# A minibinder against a DUF3757 domain-containing protein

An aspartate in a loop of the target, a DUF3757 domain-containing protein from Pseudomonadaceae, sits at the centre of this site, hydrogen-bonded to a serine and a tyrosine of a 72-residue minibinder. All structures and changes in binding described here are computed, and none is measured.

Target sequence: MNKGCFLRIGLLFAVFWSQGAAAYELQCPTYVDVESPGVVSAPEGWVAKSRRNKLRVEGLGLVLGPPEELADLKLEPFLLDGKERDGWRELNGLIDNELGLWLVCRYSGDYVVLTKKLDRPVQACWIEEDVRTGPRPYTLYCKPAESPDDTGTGQ

Starting binder: MKLKDYKLPPGKYIELSSEDEKRFYELAKKLMPDPNRYSIKAVVKILRAKYKNPTPEQQKIQDEIAEVLKKA

A model of the two together, with the target as the first chain:
Amino acid sequence: MNKGCFLRIGLLFAVFWSQGAAAYELQCPTYVDVESPGVVSAPEGWVAKSRRNKLRVEGLGLVLGPPEELADLKLEPFLLDGKERDGWRELNGLIDNELGLWLVCRYSGDYVVLTKKLDRPVQACWIEEDVRTGPRPYTLYCKPAESPDDTGTGQ
Amino acid sequence: MKLKDYKLPPGKYIELSSEDEKRFYELAKKLMPDPNRYSIKAVVKILRAKYKNPTPEQQKIQDEIAEVLKKA
């Protein structure tokens, strides 16, 4: 019975979903579990201690190509739809397909990170003004480059 | 040395003096808009992808960039 959408022919659904591209969002995990590294020698008069830790996210970045190459993109202010954002603009084309864009979530500087490749082309990305304390901390928001959301009205 | 042949150091950032970094970005600005939006490594990757067949003038600028990078 694939005609169970008779009431959906009410047509008001198509209007809402034909409007704009869906935002693309990636949130850094708030915590990672780590095993403490081994104790290294301490300077004279100091005592080294190591504990099993749960590290809290402390940074978010965007990098070009594999994250181990450390080809960072710099965060900058820009206007998007009349509102000032902090983020990255003009990402489409040159940087995205051959080189790839990667979210990097930092838990201890550059030593403990989680990385995730963006799974679609994007034209711009931004973070909230208070990335630490908002309802969705350490979240990357992106405007997709080629994602007309309405083509999915075919569901 | 050619910019295409410069080996990007794996696993670490490129560090230049303040003066050499300023020179790097001044040269890069002749080949791309707003290079300061990118780290030095990202600029090098972008320029390589963009200029696979550089003109003689573009090649000369790339050679100057490579000379600055050798100071890292």

The aspartate is target D72, and its binder partners are S39 and Y13. On either side, binder G11 and R37 pair their backbones with target E68 and K74, while the binder's second helix lies against target L64, A71 and L94. Each variant is built on, and compared with, the current lead, which at first is the starting binder.

## Y25->W

Binder Y25, in the first helix, only grazes target K74. According to the prediction, Y25->W makes the binder worse at holding the target, and the mutation is dropped. Tryptophan makes the same marginal contact, so the interface offers no clear explanation.

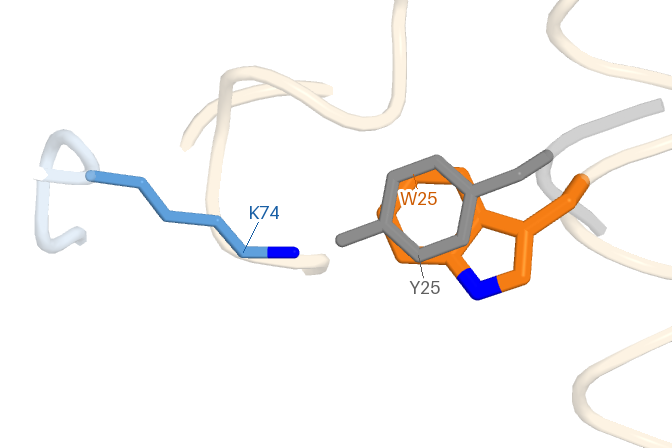
Y25->W near target K74, with the old side chain in gray, the new one in orange and the target in blue. Only one of the repeated predictions is pictured each time, with dashes for its possible hydrogen bonds; the text follows the consensus of the predictions, so the two can differ.

## G11->N

Binder G11 lies in a loop, hydrogen-bonded backbone to backbone with target E68. In the presence of G11->N, predicted binding appears essentially unaffected, and glycine stays. Asparagine keeps the hydrogen bond, which suggests that a modest side chain can fit here.

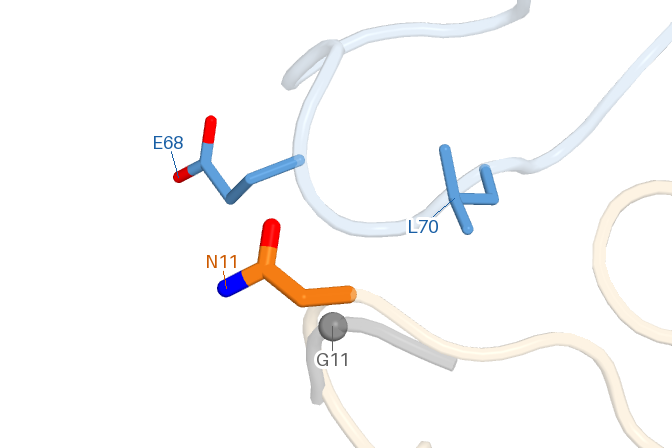
G11->N beside target E68 and L70.

## K41->Y

Binder K41, in the second helix, rests against target E69 and A71 and hydrogen-bonds to the E69 backbone. The prediction flags K41->Y as a possible affinity gain, and the variant becomes the current lead.

Tyrosine lies against target L70 and A71. Elsewhere, binder L8, P10 and A49 now reach target E69, E68 and I95, respectively. A ring may suit this nonpolar spot better than a charged chain, though the added contacts could also contribute.

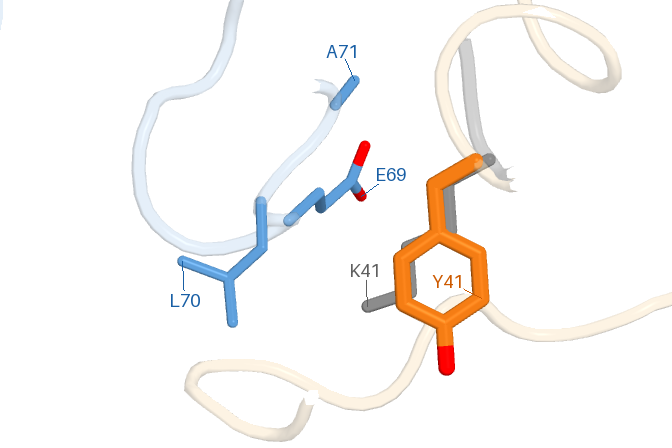
K41->Y with target E69, L70 and A71.

## K45->I

One helical turn along, binder K45 touches target L64 and A71, hydrogen-bonds to the G65 backbone and forms a salt bridge with E69. With K45->I, the binder is expected to bind much less tightly, so lysine stays. The variant cannot be placed reliably on the target. Isoleucine supplies hydrocarbon, as the lysine stem does, but the charged tip is probably needed as well.

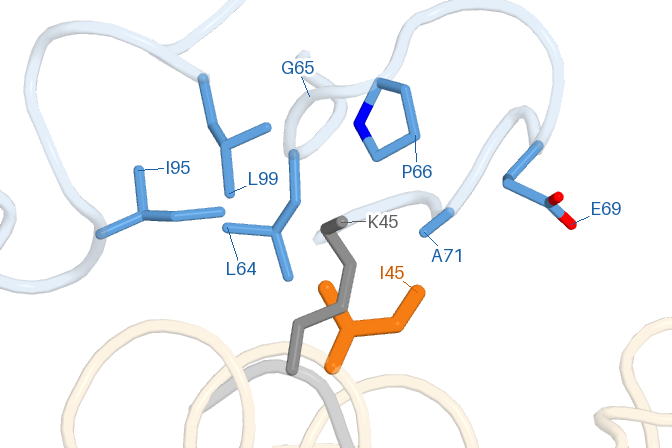
K45->I among target residues including L64, G65, E69 and A71.

## G11->Y

Tyrosine replaces the binder glycine whose backbone pairs with target E68. According to the prediction, G11->Y makes the binder far worse at holding the target, and it is discarded. No dependable bound arrangement emerges. Since asparagine is tolerated in the starting binder, the bulk of the ring is a likelier cause than a strict need for glycine.

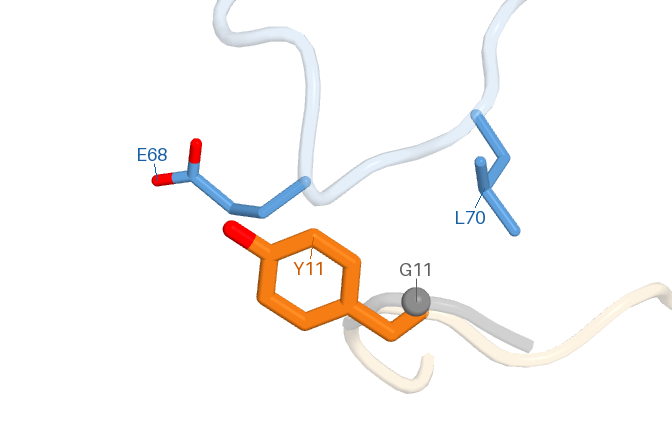
G11->Y beside target E68 and L70.

## N36->D

Binder N36, a loop residue, uses its backbone to hydrogen-bond with target K74. In the presence of N36->D, modelled binding appears greatly diminished, and asparagine is retained. The variant's position on the target is uncertain. Aspartate has nearly the same shape, so its charge may be responsible, as this loop faces target E76 and E90. Losing the amide could also unsettle the loop itself.

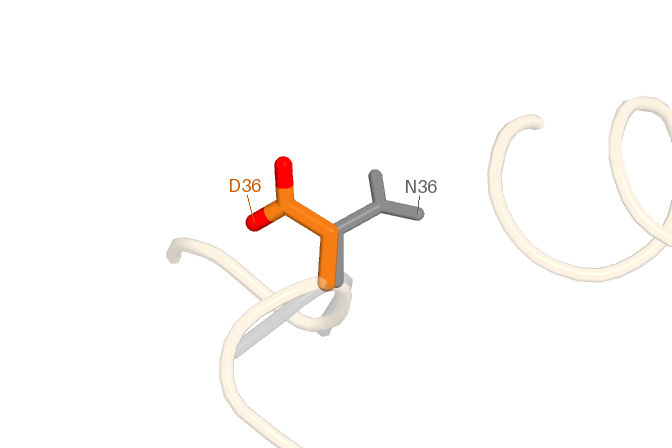
N36->D, with no target residue near enough to be drawn.

## R37->F

Binder R37 pairs its backbone with target K74 and forms salt bridges with E76 and E90. Despite their like charges, it also lies against target R89 and hydrogen-bonds to that residue's backbone. R37->F is flagged for a possible large loss of computed affinity and is not kept. No trustworthy complex is obtained. Phenylalanine cannot form salt bridges, which plausibly deprives the loop of an anchor.

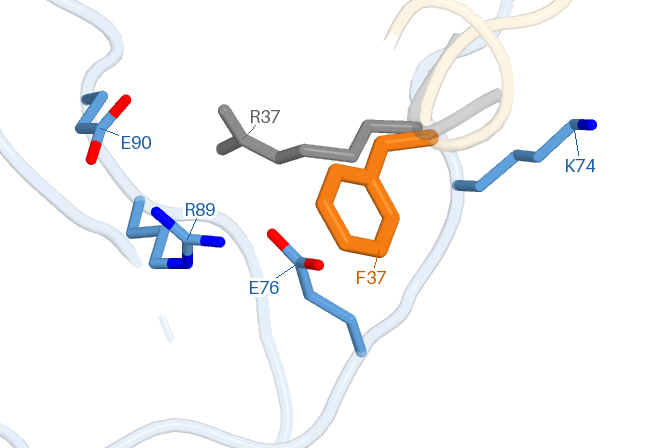
R37->F laid onto the earlier design's pose, with target K74, E76, R89 and E90.

## Y38->K

In the same loop, binder Y38 nestles against target L73 and L94. With Y38->K, the binder is expected to bind far less tightly, and the current lead stands. The binding mode is unresolved, but a flexible, charged chain is probably a poor substitute for a broad ring covering leucines.

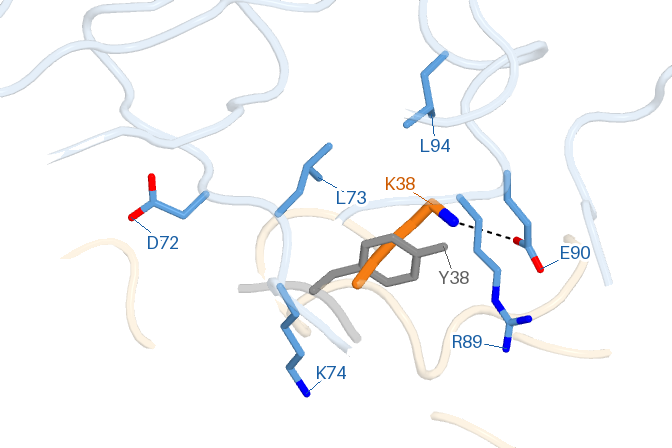
Y38->K among target residues including L73, K74 and L94.

## Y13->R

Binder Y13 reaches from a loop to target L70, D72 and D110, hydrogen-bonding with D72. According to the prediction, Y13->R makes the binder better at holding the target. The current lead becomes K41->Y + Y13->R.

Arginine keeps the L70 contact and forms salt bridges with D72 and D110. Its stem can lie along the leucine while its guanidinium group meets the aspartates, a match that seems to outweigh the nearby positive charge of target R106.

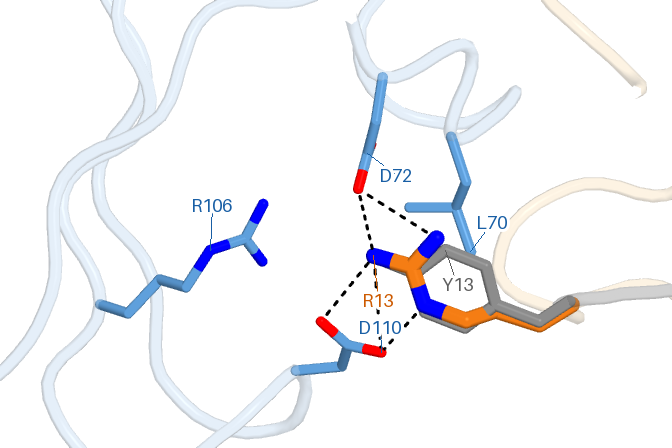
Y13->R with target L70, D72, R106 and D110.

## D34->E

Binder D34 sits in a loop and has no persistent contact with the target. In the presence of D34->E, predicted binding appears sharply diminished, so aspartate stays.

The longer glutamate forms a salt bridge with target R89 but also approaches the negative E90. Binder Y25 gains a hydrogen bond to target K74, and binder Y41 meets target E69. Meanwhile, binder L8, P10 and K45 lose their packing against target E69, E68 and L64, respectively. The new ion pair may come at the cost of a shifted interface.

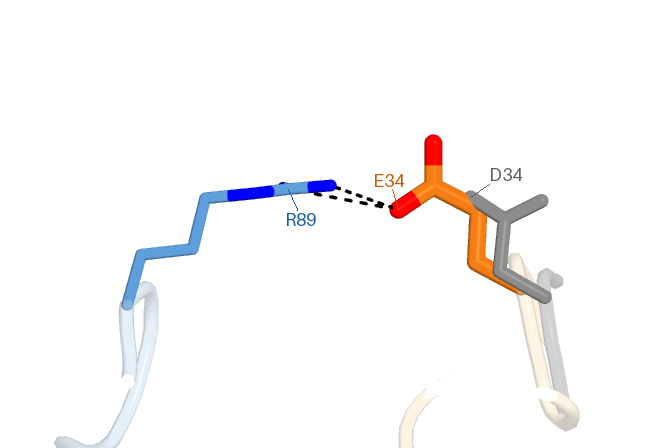
D34->E near target R89.

## I40->P

Binder I40, at the start of the second helix, makes no lasting target contact. The prediction flags I40->P as a possible affinity loss, and it is set aside.

Proline does not engage the target either. Binder Y25 and Y41 pick up target K74 and E69, but binder L8 and P10 lose their contacts, and G11 loses its backbone bond to target E68. Proline's constrained backbone may alter how the binder is seated.

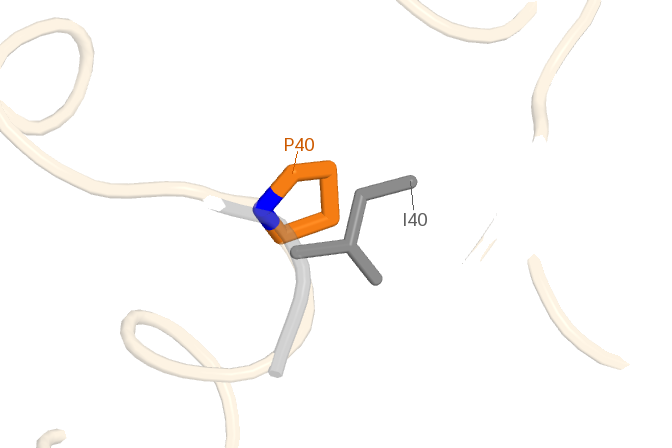
I40->P, with no target residue within drawing range.

## G11->Y alongside R13

The current lead, now carrying R13, still pairs the backbone of G11 with target E68. With G11->Y, the binder is again expected to bind much less tightly, and glycine remains.

This time the ring is seen against target E68 and L70, and the backbone hydrogen bond is gone. Binder K45 also leaves target I95 and gains a hydrogen bond to the L64 backbone. The bulky side chain probably pries apart a pairing that glycine and asparagine both allow.

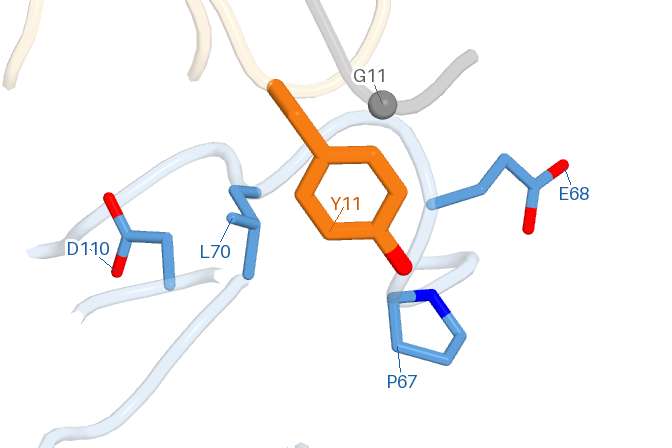
G11->Y with target P67, E68, L70 and D110.

## Y25->F

This mutation removes the hydroxyl from binder Y25, which only brushes target K74. According to the prediction, Y25->F makes the binder much worse at holding the target, and it is not adopted. The variant has no reliable placement. Both aromatic replacements lack the hydroxyl, hinting at a role for it, but so slight a contact does not explain so large a loss.

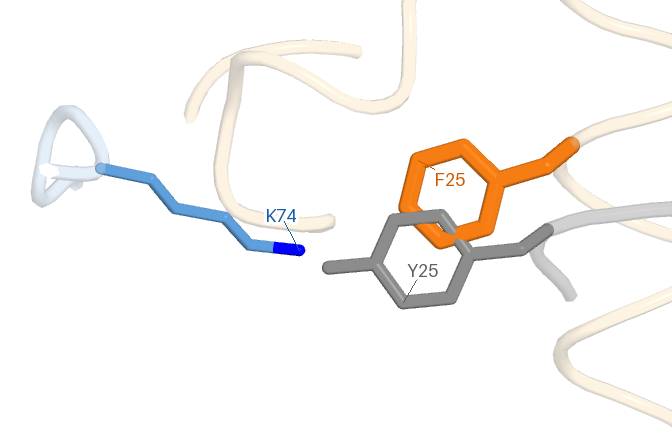
Y25->F near target K74.

## Y41->A

In the current lead, binder Y41 touches only target A71. In the presence of Y41->A, computed binding appears enhanced, and alanine is carried forward with R13.

The methyl group preserves the A71 contact, while binder P10 parts from target E68. The ring is evidently dispensable, so the earlier gain at this position may owe more to removing lysine than to adding tyrosine.

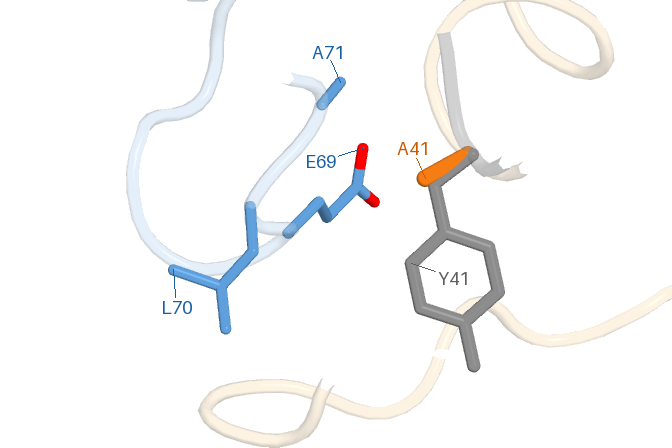
Y41->A with target E69, L70 and A71.

## A41->T

Binder A41 sits against target A71. A41->T is flagged for a possible loss of predicted affinity, so alanine stays. Threonine still touches A71, as binder K45 now does, but K45 loses target I95 and binder L8 loses target E69. A polar, beta-branched residue may suit both the helix and this nonpolar contact less well than alanine.

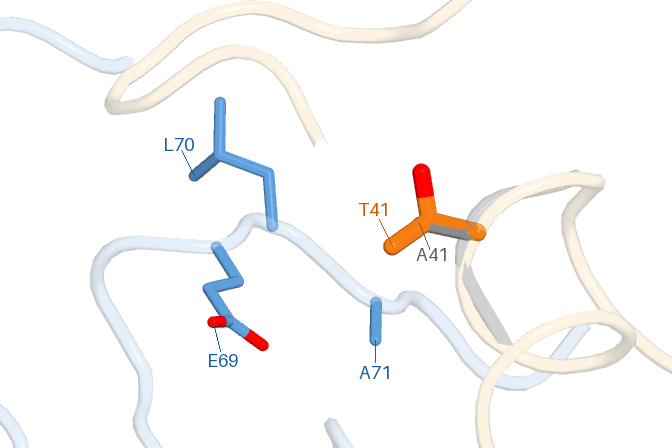
A41->T with target E69, L70 and A71.

## D34->E alongside A41

Binder D34 still has no regular partner on the target. With D34->E, the binder is expected to bind about as tightly as before, and the current lead is unchanged.

Glutamate again bridges to target R89 close to E90, now without changing other contacts. Attraction and repulsion may roughly cancel. The large predicted loss alongside Y41 would then reflect the rearrangement seen in that background.

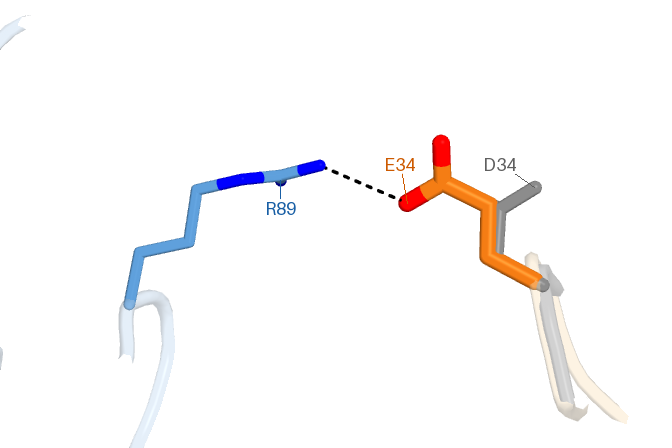
D34->E beside target R89.

## The resulting binder: Y13->R + K41->A

The best design overall carries Y13->R + K41->A, the alanine arriving by way of tyrosine. It is predicted to bind far better than the starting binder, and its interface is modelled with confidence.

Final binder: MKLKDYKLPPGKRIELSSEDEKRFYELAKKLMPDPNRYSIAAVVKILRAKYKNPTPEQQKIQDEIAEVLKKA

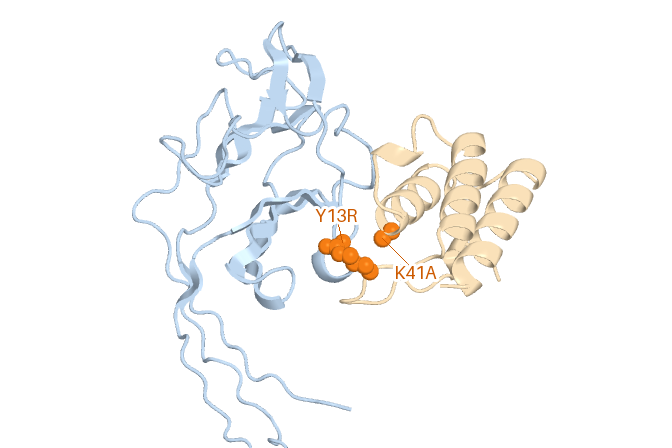
The whole final complex, with the target in pale blue, the binder in pale orange and the side chains changed by Y13->R + K41->A as orange spheres.

## What this target wants from a binder

The predictions favor long, positive side chains facing the target's acids: binder R13 at D72 and D110, R37 at E76 and E90, and K45 at E69. They also favor an aromatic ring at binder position 38, over target L73 and L94, and a small nonpolar residue at position 41, against A71. Backbone hydrogen bonds from binder G11, N36, R37 and S39 align the binder with the target loop. Binder A42, I46 and A49 add nonpolar contact and K52 pairs with target D96, although no variant tests these four.

The predictions disfavor a bulky ring at binder position 11, an acid at 36, lysine at 38, proline at 40, threonine in place of A41, and nonpolar replacements for R37 or K45. They also favor keeping Y25 and D34, despite how little these touch the target: lengthening D34 adds a salt bridge, yet improves predicted binding in neither background.